Nanobody mutants against an Hsp20-type chaperone, one replacement at a time

The target is an Hsp20-type molecular chaperone from Halobacteria; the sequence may be a single domain of it.

Target: MSALRDALSDLPDAVFADLLESETSYLLVLDLPGVTAETAELRVEKGRLVVEARRDKRLPAEFDYVREERPLFLDAEVPLPPDAVADEAEASMERGTLEIRLPKREAASERTIPITTGDEDA

Starting nanobody, numbered straight along the chain: QVQLVESGGGLVQPGGSLRLSCVDSRSTSSRPFRNWYRQAPGKERELVAALFTSGRAIYADSVKGRFTISRDNAKNTVYLQMRDLKPEDTAVYYCNLEFPSRGYDDPWGQGTQVTVSS

Computed backbone of the complex, before any changes:
């Protein structure tokens, strides 16, 4: 199921992302230049991963903009794959790169469901 | 129609207070406005305050302890309460809800002027 891959096409043009997958996990890597852990929030909301990110565009004082195209905030929403365990997600931010690790739920194994004698006398 | 209207600016003496307001008439927006930026003449535009959906606020170091951002969801209005104003706070203040898009349009409205002079 590649719903997460398809959802990355919905990111704003200014947010670049890689999606990686292993047998046990998804890894989402977002470029958020100028953002720090203190100026970003990551939440899970209604089966979606929600990123709110803010930055300053600090520049030397002697320069003036001729063209200003870099946005001051970088927000994104990405649907979670159905087998992702959001409660166990881990995120880290380093040098404006946000890495989000999403463990996969183990595949259900076939089980025999025990049948017990019901409540006979109450 | 999308419309952000900043108000509450003016001329004030050092040490004074002002409360800025920004009304977001786009009640159908999926992401309500929660940011204040400012730009002084000859300086870069800077983030003054932001209010995350969680309710956590962040502030520029130069205004911490003096400014407070808040939102009234019933009125779709974001406020910036400014206290102990200093001449270096003189700037045009903007509220901004626009997210990055494919366009190159200026995401800023006209803003509201705050002037702090002795």
């Amino acid at each position: 199921m590649s719903a997460l891959r398809d959802a990355l096409s919905d990111l704003p043009d200014a947010v670049f992302a890689d999606l990686l997958e292993s047998e046990t996990s998804y890894l989402l890597v977002l470029d958020l230049p100028g953002v720090t852990a203190e100026t970003a929030e990551l939440r899970v909301e209604k089966g979606r991963l929600v990123v709110e990110a803010r930055r300053d565009k600090r520049l030397p004082a002697e320069f003036d903009y001729v063209r200003e195209e870099r946005p001051l905030f970088l927000d994104a929403e990405v649907p979670l794959p159905p087998d992702a365990v959001a409660d166990e997600a881990e995120a880290s931010m380093e040098r404006g790169t946000l890495e989000i690790r999403l463990p996969k739920r183990e595949a259900a194994s076939e089980r025999t469901i025990p049948i017990t004698t019901g409540d006979e006398d109450a | 129609q999308v419309q952000l209207v900043e108000s509450g600016g003016g001329l004030v003496q050092p040490g004074g207070s002002l409360r800025l307001s920004c009304v977001d008439s786009r009640s159908t927006s999926s992401r309500p406005f929660r940011n204040w930026y400012r730009q002084a003449p000859g300086k870069e535009r800077e983030l003054v305050a932001a209010l995350f959906t969680s309710g956590r606020a962040i502030y520029a170091d130069s205004v911490k302890g003096r400014f407070t951002i808040s939102r009234d969801n019933a009125k779709n209005t974001v406020y910036l309460q400014m206290r102990d104003l200093k001449p270096e706070d003189t700037a045009v203040y903007y509220c901004n809800l626009e997210f990055p898009s494919r366009g190159y349009d200026d995401p800023w409205g006209q803003g509201t002027q705050v002037t702090v002079s002795s």

Every structure and outcome below is a prediction model's opinion of the interface; nothing here has been measured in a lab.

1. The first mutant carries three CDR3 replacements, L97F, S101E and Y104S. Relative to the working design, here the starting nanobody, they make the predicted interaction with the target much weaker, so none is kept. Before the change, Leu97 only grazes target Phe73, Ser101 only grazes target Asp13, and Tyr104 has no lasting contact. Afterwards the model can't settle on a way to dock the nanobody. One possible factor is Glu101, which puts a negative charge near the like-charged Asp13, but the three replacements can't be separated.

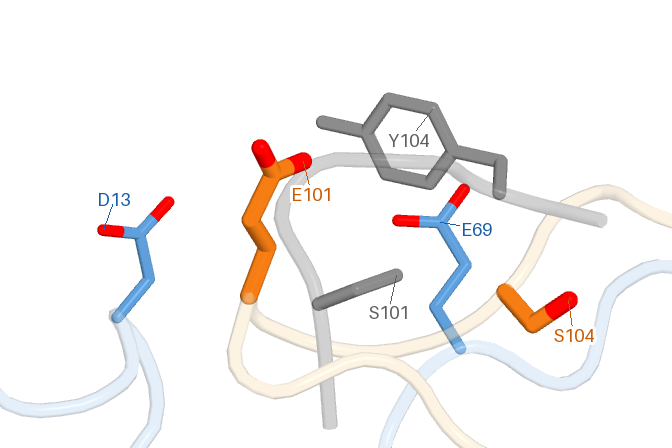
Close-up of S101E and Y104S near target Asp13 and Glu69, with old side chains gray, new ones orange and target residues blue. Each close-up shows one of several predicted models, with close polar atoms joined by dashes; the discussion ignores those that don't recur across predictions.

2. Next is N96M, also in CDR3. As a result of N96M, predicted affinity toward the target is largely lost, and Asn96 stays. In the working design, Asn96 rests against target Phe73; with Met96, no reliable placement is predicted. Methionine is nonpolar and should tolerate a phenylalanine neighbor, so this contact doesn't explain the size of the drop.

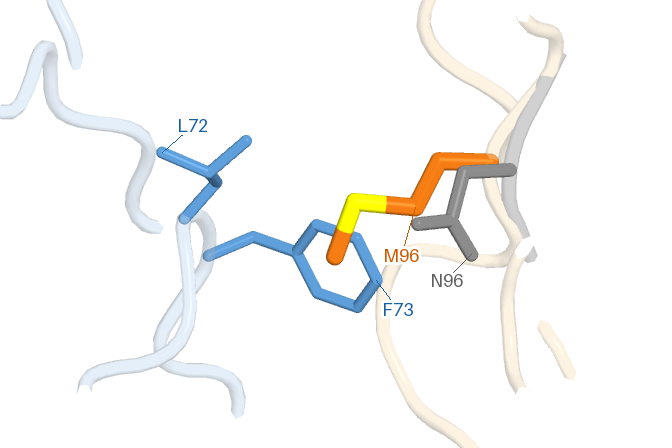
Close-up of N96M, laid onto the earlier design's pose, with target Leu72 and Phe73.

3. This mutant combines R56F in CDR2 with S101N and D105G in CDR3. Predicted binding to the target after R56F, S101N and D105G: improved, tentatively. All three carry forward into a new working design. Arg56 had a salt bridge to target Glu41 and hydrogen bonds to the backbone of Glu38 and Ala40; Phe56 gives those up and lies against Ala40 and Glu41 instead. Ser101 only grazed Asp13, whereas Asn101 sits against Pro12, shares a backbone-to-backbone hydrogen bond with Phe73, and uses its side chain to hydrogen-bond Asp75 and that residue's backbone. Position 105 has no lasting contact either way. The whole pose also shifts: Phe33 now meets Glu52 and Phe73, and Leu47 meets Arg54, while Asn35 loses its hydrogen bond to Arg54 and framework contacts from Tyr37 and Glu44 disappear. The new Asn101 contacts are a plausible contributor, since its amide side chain is well suited to hydrogen bonding, but no single replacement can claim the credit.

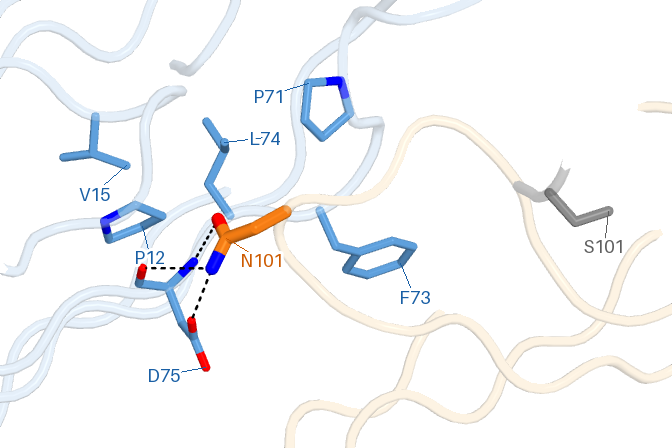
Close-up of S101N, with the old binder laid onto the new pose, near target Pro12, Val15, Pro71, Phe73, Leu74 and Asp75.

4. F52M changes a CDR2 residue. Relative to the working design, F52M makes the predicted interaction with the target much weaker, and it is dropped. Phe52 lies across target Thr39, Ala40, Glu41, Glu52, Ala53 and Arg54; Met52 leaves the model without a dependable pose. Methionine is nonpolar too, so the likely loss is the broad, flat aromatic ring.

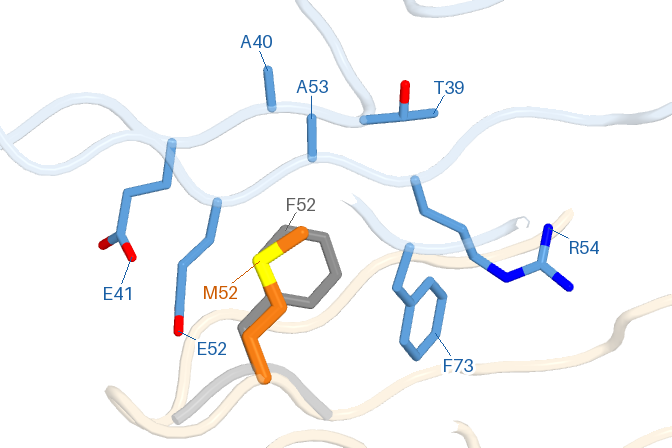
Close-up of F52M with target Thr39, Ala40, Glu41, Glu52, Ala53, Arg54 and Phe73.

5. F52I tries a branched side chain at the same CDR2 position. As a result of F52I, predicted affinity toward the target is largely lost, and Phe52 remains. The same six target residues lose their aromatic partner, and again no docking arrangement holds up. Isoleucine is greasy but smaller than phenylalanine and has no ring, which probably leaves that surface poorly covered.

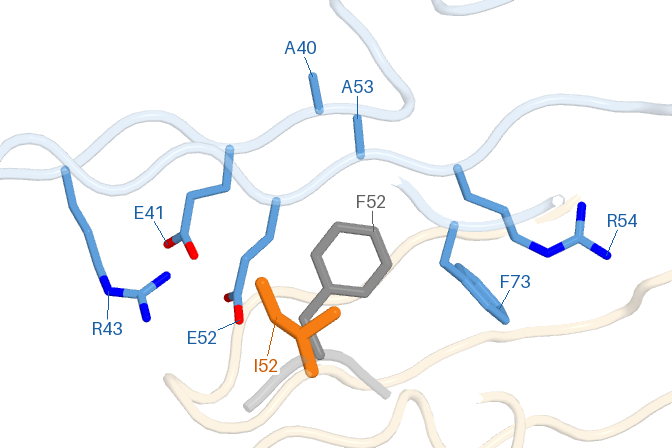
Close-up of F52I with target Ala40, Glu41, Arg43, Glu52, Ala53, Arg54 and Phe73.

6. G103H is a single CDR3 replacement. Predicted binding to the target after G103H: improved, tentatively. His103 joins the working design. Gly103 comes only marginally near target Glu68, Glu69, Arg70 and Pro71, while His103 rests firmly against Glu68 and Glu69. Glycine has no side chain to offer, so the gain probably comes from having a polar ring that can reach this acidic pair.

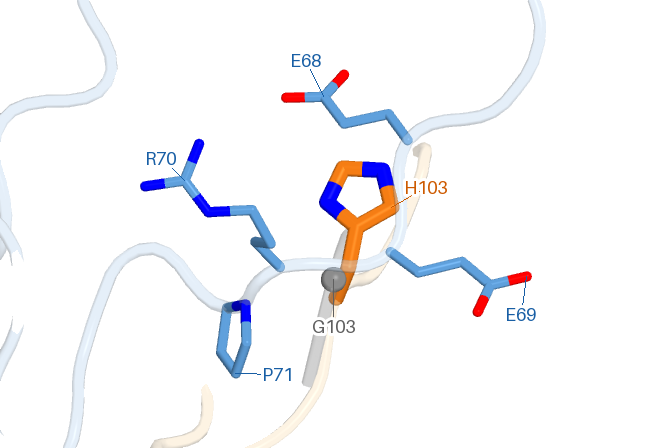
Close-up of G103H with target Glu68, Glu69, Arg70 and Pro71.

7. R34V is in CDR1. Relative to the working design, R34V makes the predicted interaction with the target stronger, and Val34 is carried forward. Arg34 had a salt bridge with target Glu52 in the starting nanobody, but it has no lasting contact in the working design by this point. Val34 itself only skims Phe73. Elsewhere, Asn35 regains its hydrogen bond to Arg54, while Ala50 loses contact with Phe73 and Phe56 with Ala40. A reasonable inference is that a charge with no partner costs more here than a small nonpolar side chain.

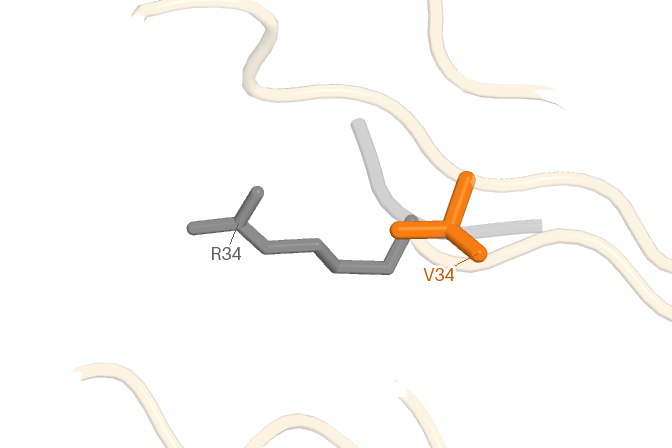
Close-up of R34V, where no target residue is close enough to be drawn.

8. The next mutant combines F33Y in CDR1 with F52W and F56K in CDR2. As a result of F33Y, F52W and F56K, predicted affinity toward the target is largely lost, and the working design stands. Yet the pose survives. Tyr33 keeps Phe33's contacts with target Glu52 and Phe73 and adds a hydrogen bond to Asp75; Trp52 keeps most of Phe52's surface but loses Ala53; Lys56 stays against Glu41 and hydrogen-bonds the backbone of Ala40. Among the losses are Asn101's hydrogen bond to the Asp75 side chain and Ile58's contact with Thr39. These modest changes don't account for so large a drop, and the mutant doesn't say which replacement is responsible.

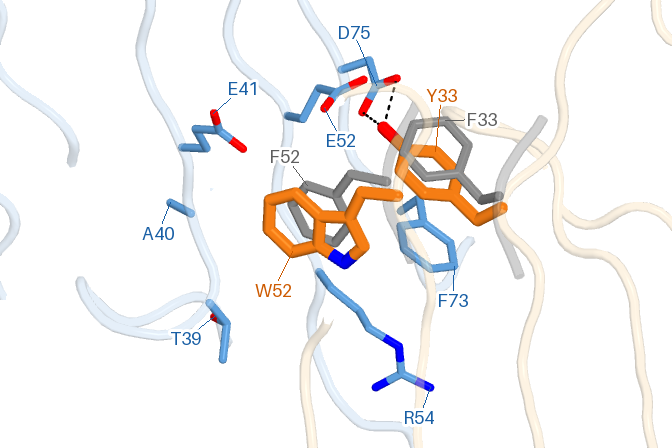
Close-up of F52W and F33Y with target Thr39, Ala40, Glu41, Glu52, Arg54, Phe73 and Asp75.

9. F52I returns, now with F56L, also in CDR2, and P100L in CDR3. Predicted binding to the target after F52I, F56L and P100L: much reduced, tentatively. Nothing is kept. Phe52 covers target residues from Thr39 to Arg54 plus Phe73, Phe56 touches Glu41, and Pro100 sits against Phe73 and Asp75. With all three replaced, the model finds no convincing pose. Loss of the ring at 52 may be enough, since F52I failed alone in an earlier working design, but the other two can't be cleared.

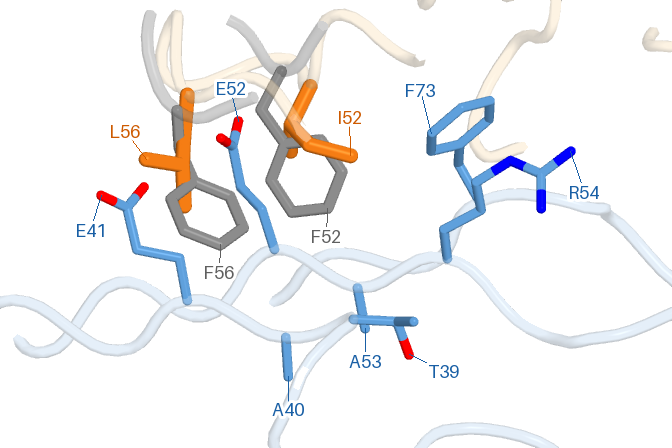
Close-up of F52I and F56L, laid onto the earlier design's pose, with target Thr39, Ala40, Glu41, Glu52, Ala53, Arg54 and Phe73.

10. A50I enlarges a small CDR2 side chain. Relative to the working design, A50I makes the predicted interaction with the target weaker, so Ala50 stays. Ala50 only brushes target Arg54, whereas Ile50 makes fuller contact with Arg54 and Phe73. Ser54 also gains a backbone hydrogen bond to Glu52, while Ile58 loses Arg54. More contact without a better prediction suggests that the added bulk fits poorly.

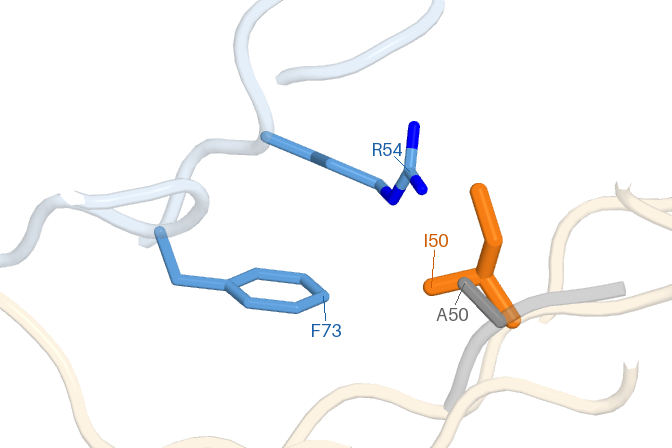
Close-up of A50I with target Arg54 and Phe73.

11. This mutant has T53V in CDR2 with P100M and N101A in CDR3. As a result of T53V, P100M and N101A, predicted affinity toward the target is largely lost, and all three are rejected. Thr53 hydrogen-bonds target Glu52 through both backbone and side chain, Pro100 rests against Phe73 and Asp75, and Asn101 hydrogen-bonds Phe73 and Asp75. The mutant has no trustworthy pose. Valine and alanine can't replace the side-chain hydrogen bonds, a likely part of the problem, though the shares are unknown.

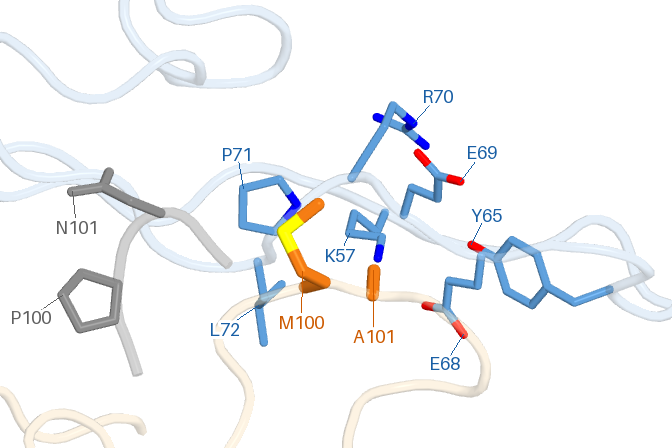
Close-up of N101A and P100M, laid onto the earlier design's pose, with target Lys57, Tyr65, Glu68, Glu69, Arg70, Pro71 and Leu72.

12. N96R revisits the CDR3 position tried as methionine. Predicted binding to the target after N96R: essentially unchanged, tentatively. With no gain, Asn96 stays. In the current pose Asn96 only grazes target Leu72, and Arg96 has no lasting contact, so there is little here to win or lose.

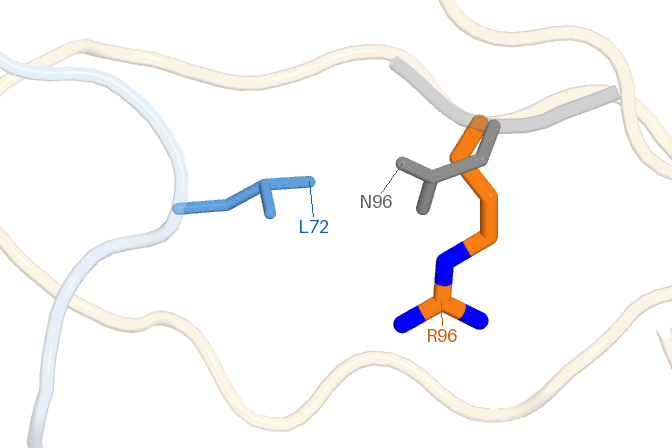
Close-up of N96R with target Leu72.

13. V34L and N35S in CDR1 are combined with N101S in CDR3. Relative to the working design, these replacements make the predicted interaction with the target much weaker, and none is adopted. Val34 only skims target Phe73, but Asn35 hydrogen-bonds Arg54 and lies against Phe73, and Asn101 holds Phe73 and Asp75. The mutant has no stable docking. Serine is polar but shorter than asparagine, so it may not reach the same partners; Leu34's part is unclear.

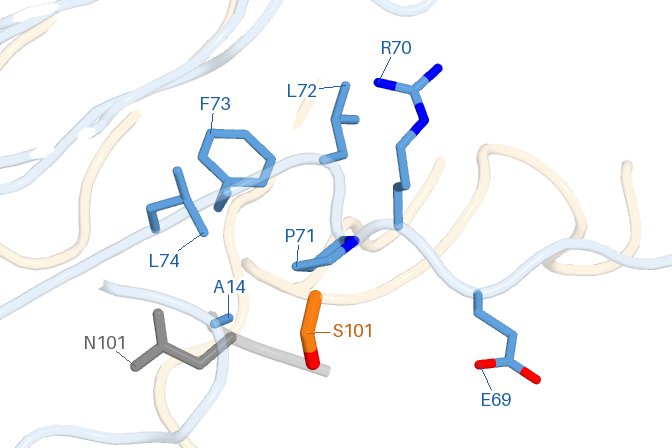
Close-up of N101S, laid onto the earlier design's pose, with target Ala14, Glu69, Arg70, Pro71, Leu72, Phe73 and Leu74.

14. P100K tests CDR3 position 100 alone. As a result of P100K, predicted affinity toward the target is largely lost, and Pro100 remains. Pro100 sits against target Phe73 and Asp75; with Lys100, the pose is no longer credible. A positive charge might be expected to suit Asp75, but lysine is flexible and lacks proline's rigid ring, which may matter more.

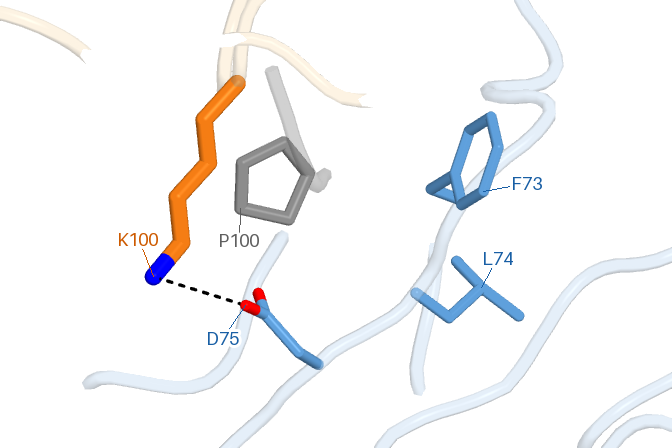
Close-up of P100K with target Phe73, Leu74 and Asp75.

15. F52G removes the CDR2 side chain altogether. Predicted binding to the target after F52G: much reduced, tentatively. Phe52 stays. Its contacts run from target Thr39 to Arg54 and on to Phe73, and the model has no firm placement without them. Glycine has nothing to cover that surface.

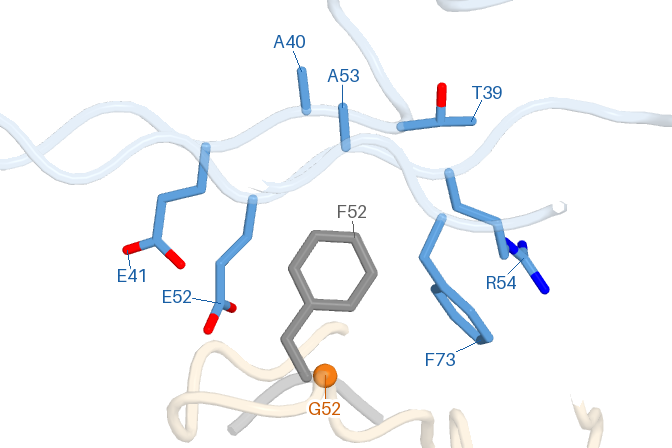
Close-up of F52G with target Thr39, Ala40, Glu41, Glu52, Ala53, Arg54 and Phe73.

16. N35G does the same in CDR1. Relative to the working design, N35G makes the predicted interaction with the target much weaker, and Asn35 is retained. Asn35 hydrogen-bonds target Arg54 and rests against Phe73. Gly35 has no side chain for either job, the likely reason that the predicted pose falls apart.

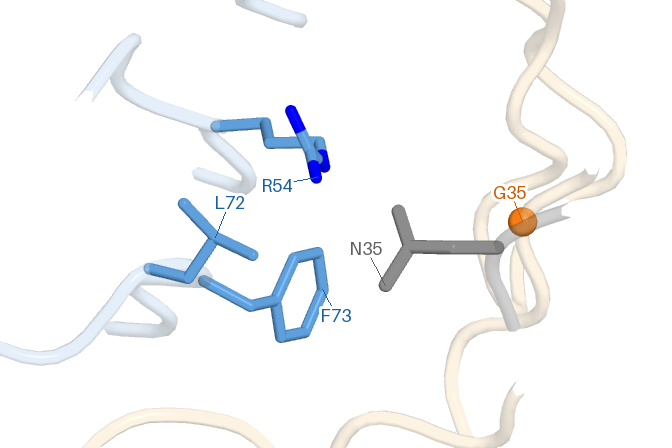
Close-up of N35G with target Arg54, Leu72 and Phe73.

17. A50G trims CDR2 position 50. As a result of A50G, predicted affinity toward the target is largely lost, and Ala50 stays. Ala50 only brushes target Arg54, so the missing contact hardly explains a collapse this large. Glycine's extra backbone flexibility is one possibility.

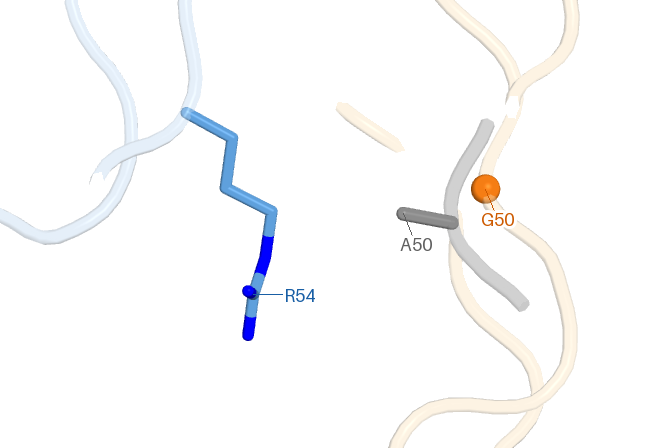
Close-up of A50G with target Arg54.

18. F33K places a charge in CDR1. Predicted binding to the target after F33K: much reduced, tentatively. Phe33 is kept. It lies against target Glu52 and Phe73, and Lys33 leaves no pose the model can commit to. Lysine could in principle pair with Glu52, but it is a poor substitute for an aromatic ring beside Phe73.

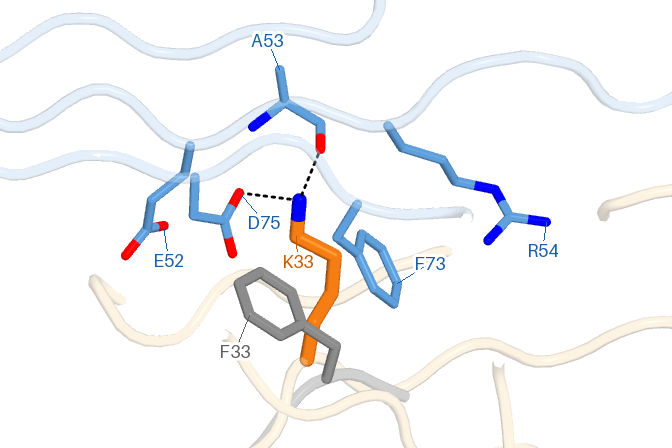
Close-up of F33K with target Glu52, Ala53, Arg54, Phe73 and Asp75.

The overall best is therefore the mutant from paragraph 7, carrying R34V, R56F, S101N, G103H and D105G. Its predicted binding is far stronger than the starting nanobody's.

Best design: QVQLVESGGGLVQPGGSLRLSCVDSRSTSSRPFVNWYRQAPGKERELVAALFTSGFAIYADSVKGRFTISRDNAKNTVYLQMRDLKPEDTAVYYCNLEFPNRHYGDPWGQGTQVTVSS

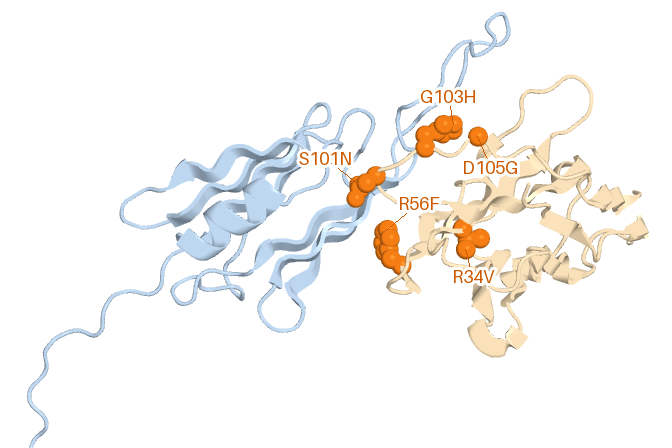
The whole final complex, with the target pale blue, the binder pale orange and the side chains that differ from the start shown as orange spheres.

What does this target want from a binder? The predictions favor an aromatic side chain at 52 above all, lying across the strand residues Thr39 to Glu41 and Glu52 to Arg54. Phenylalanine is the safe choice: methionine, isoleucine and glycine each fail alone, while tryptophan was tried only in a failing combination. Keep Phe33 beside Phe73, and Asn35 for Arg54.

In CDR3, keep Pro100 against Phe73 and Asp75, and Asn101 for its hydrogen bonds there, though the evidence at 101 comes only from combined replacements. His103 suits the acidic pair Glu68 and Glu69. Thr53 looks useful for Glu52, again without an isolated test.

Alanine is favored at 50, where both larger and smaller side chains do worse, and valine at 34. Position 96 tolerates arginine in the later design, although methionine failed there in the starting one.

Avoid assuming that an acidic surface always rewards positive charge. Lysine fails at 33 and 100, and the best design does without the salt bridges that Arg34 and Arg56 made at the start. Here the predictions favor well-placed rings and hydrogen bonds.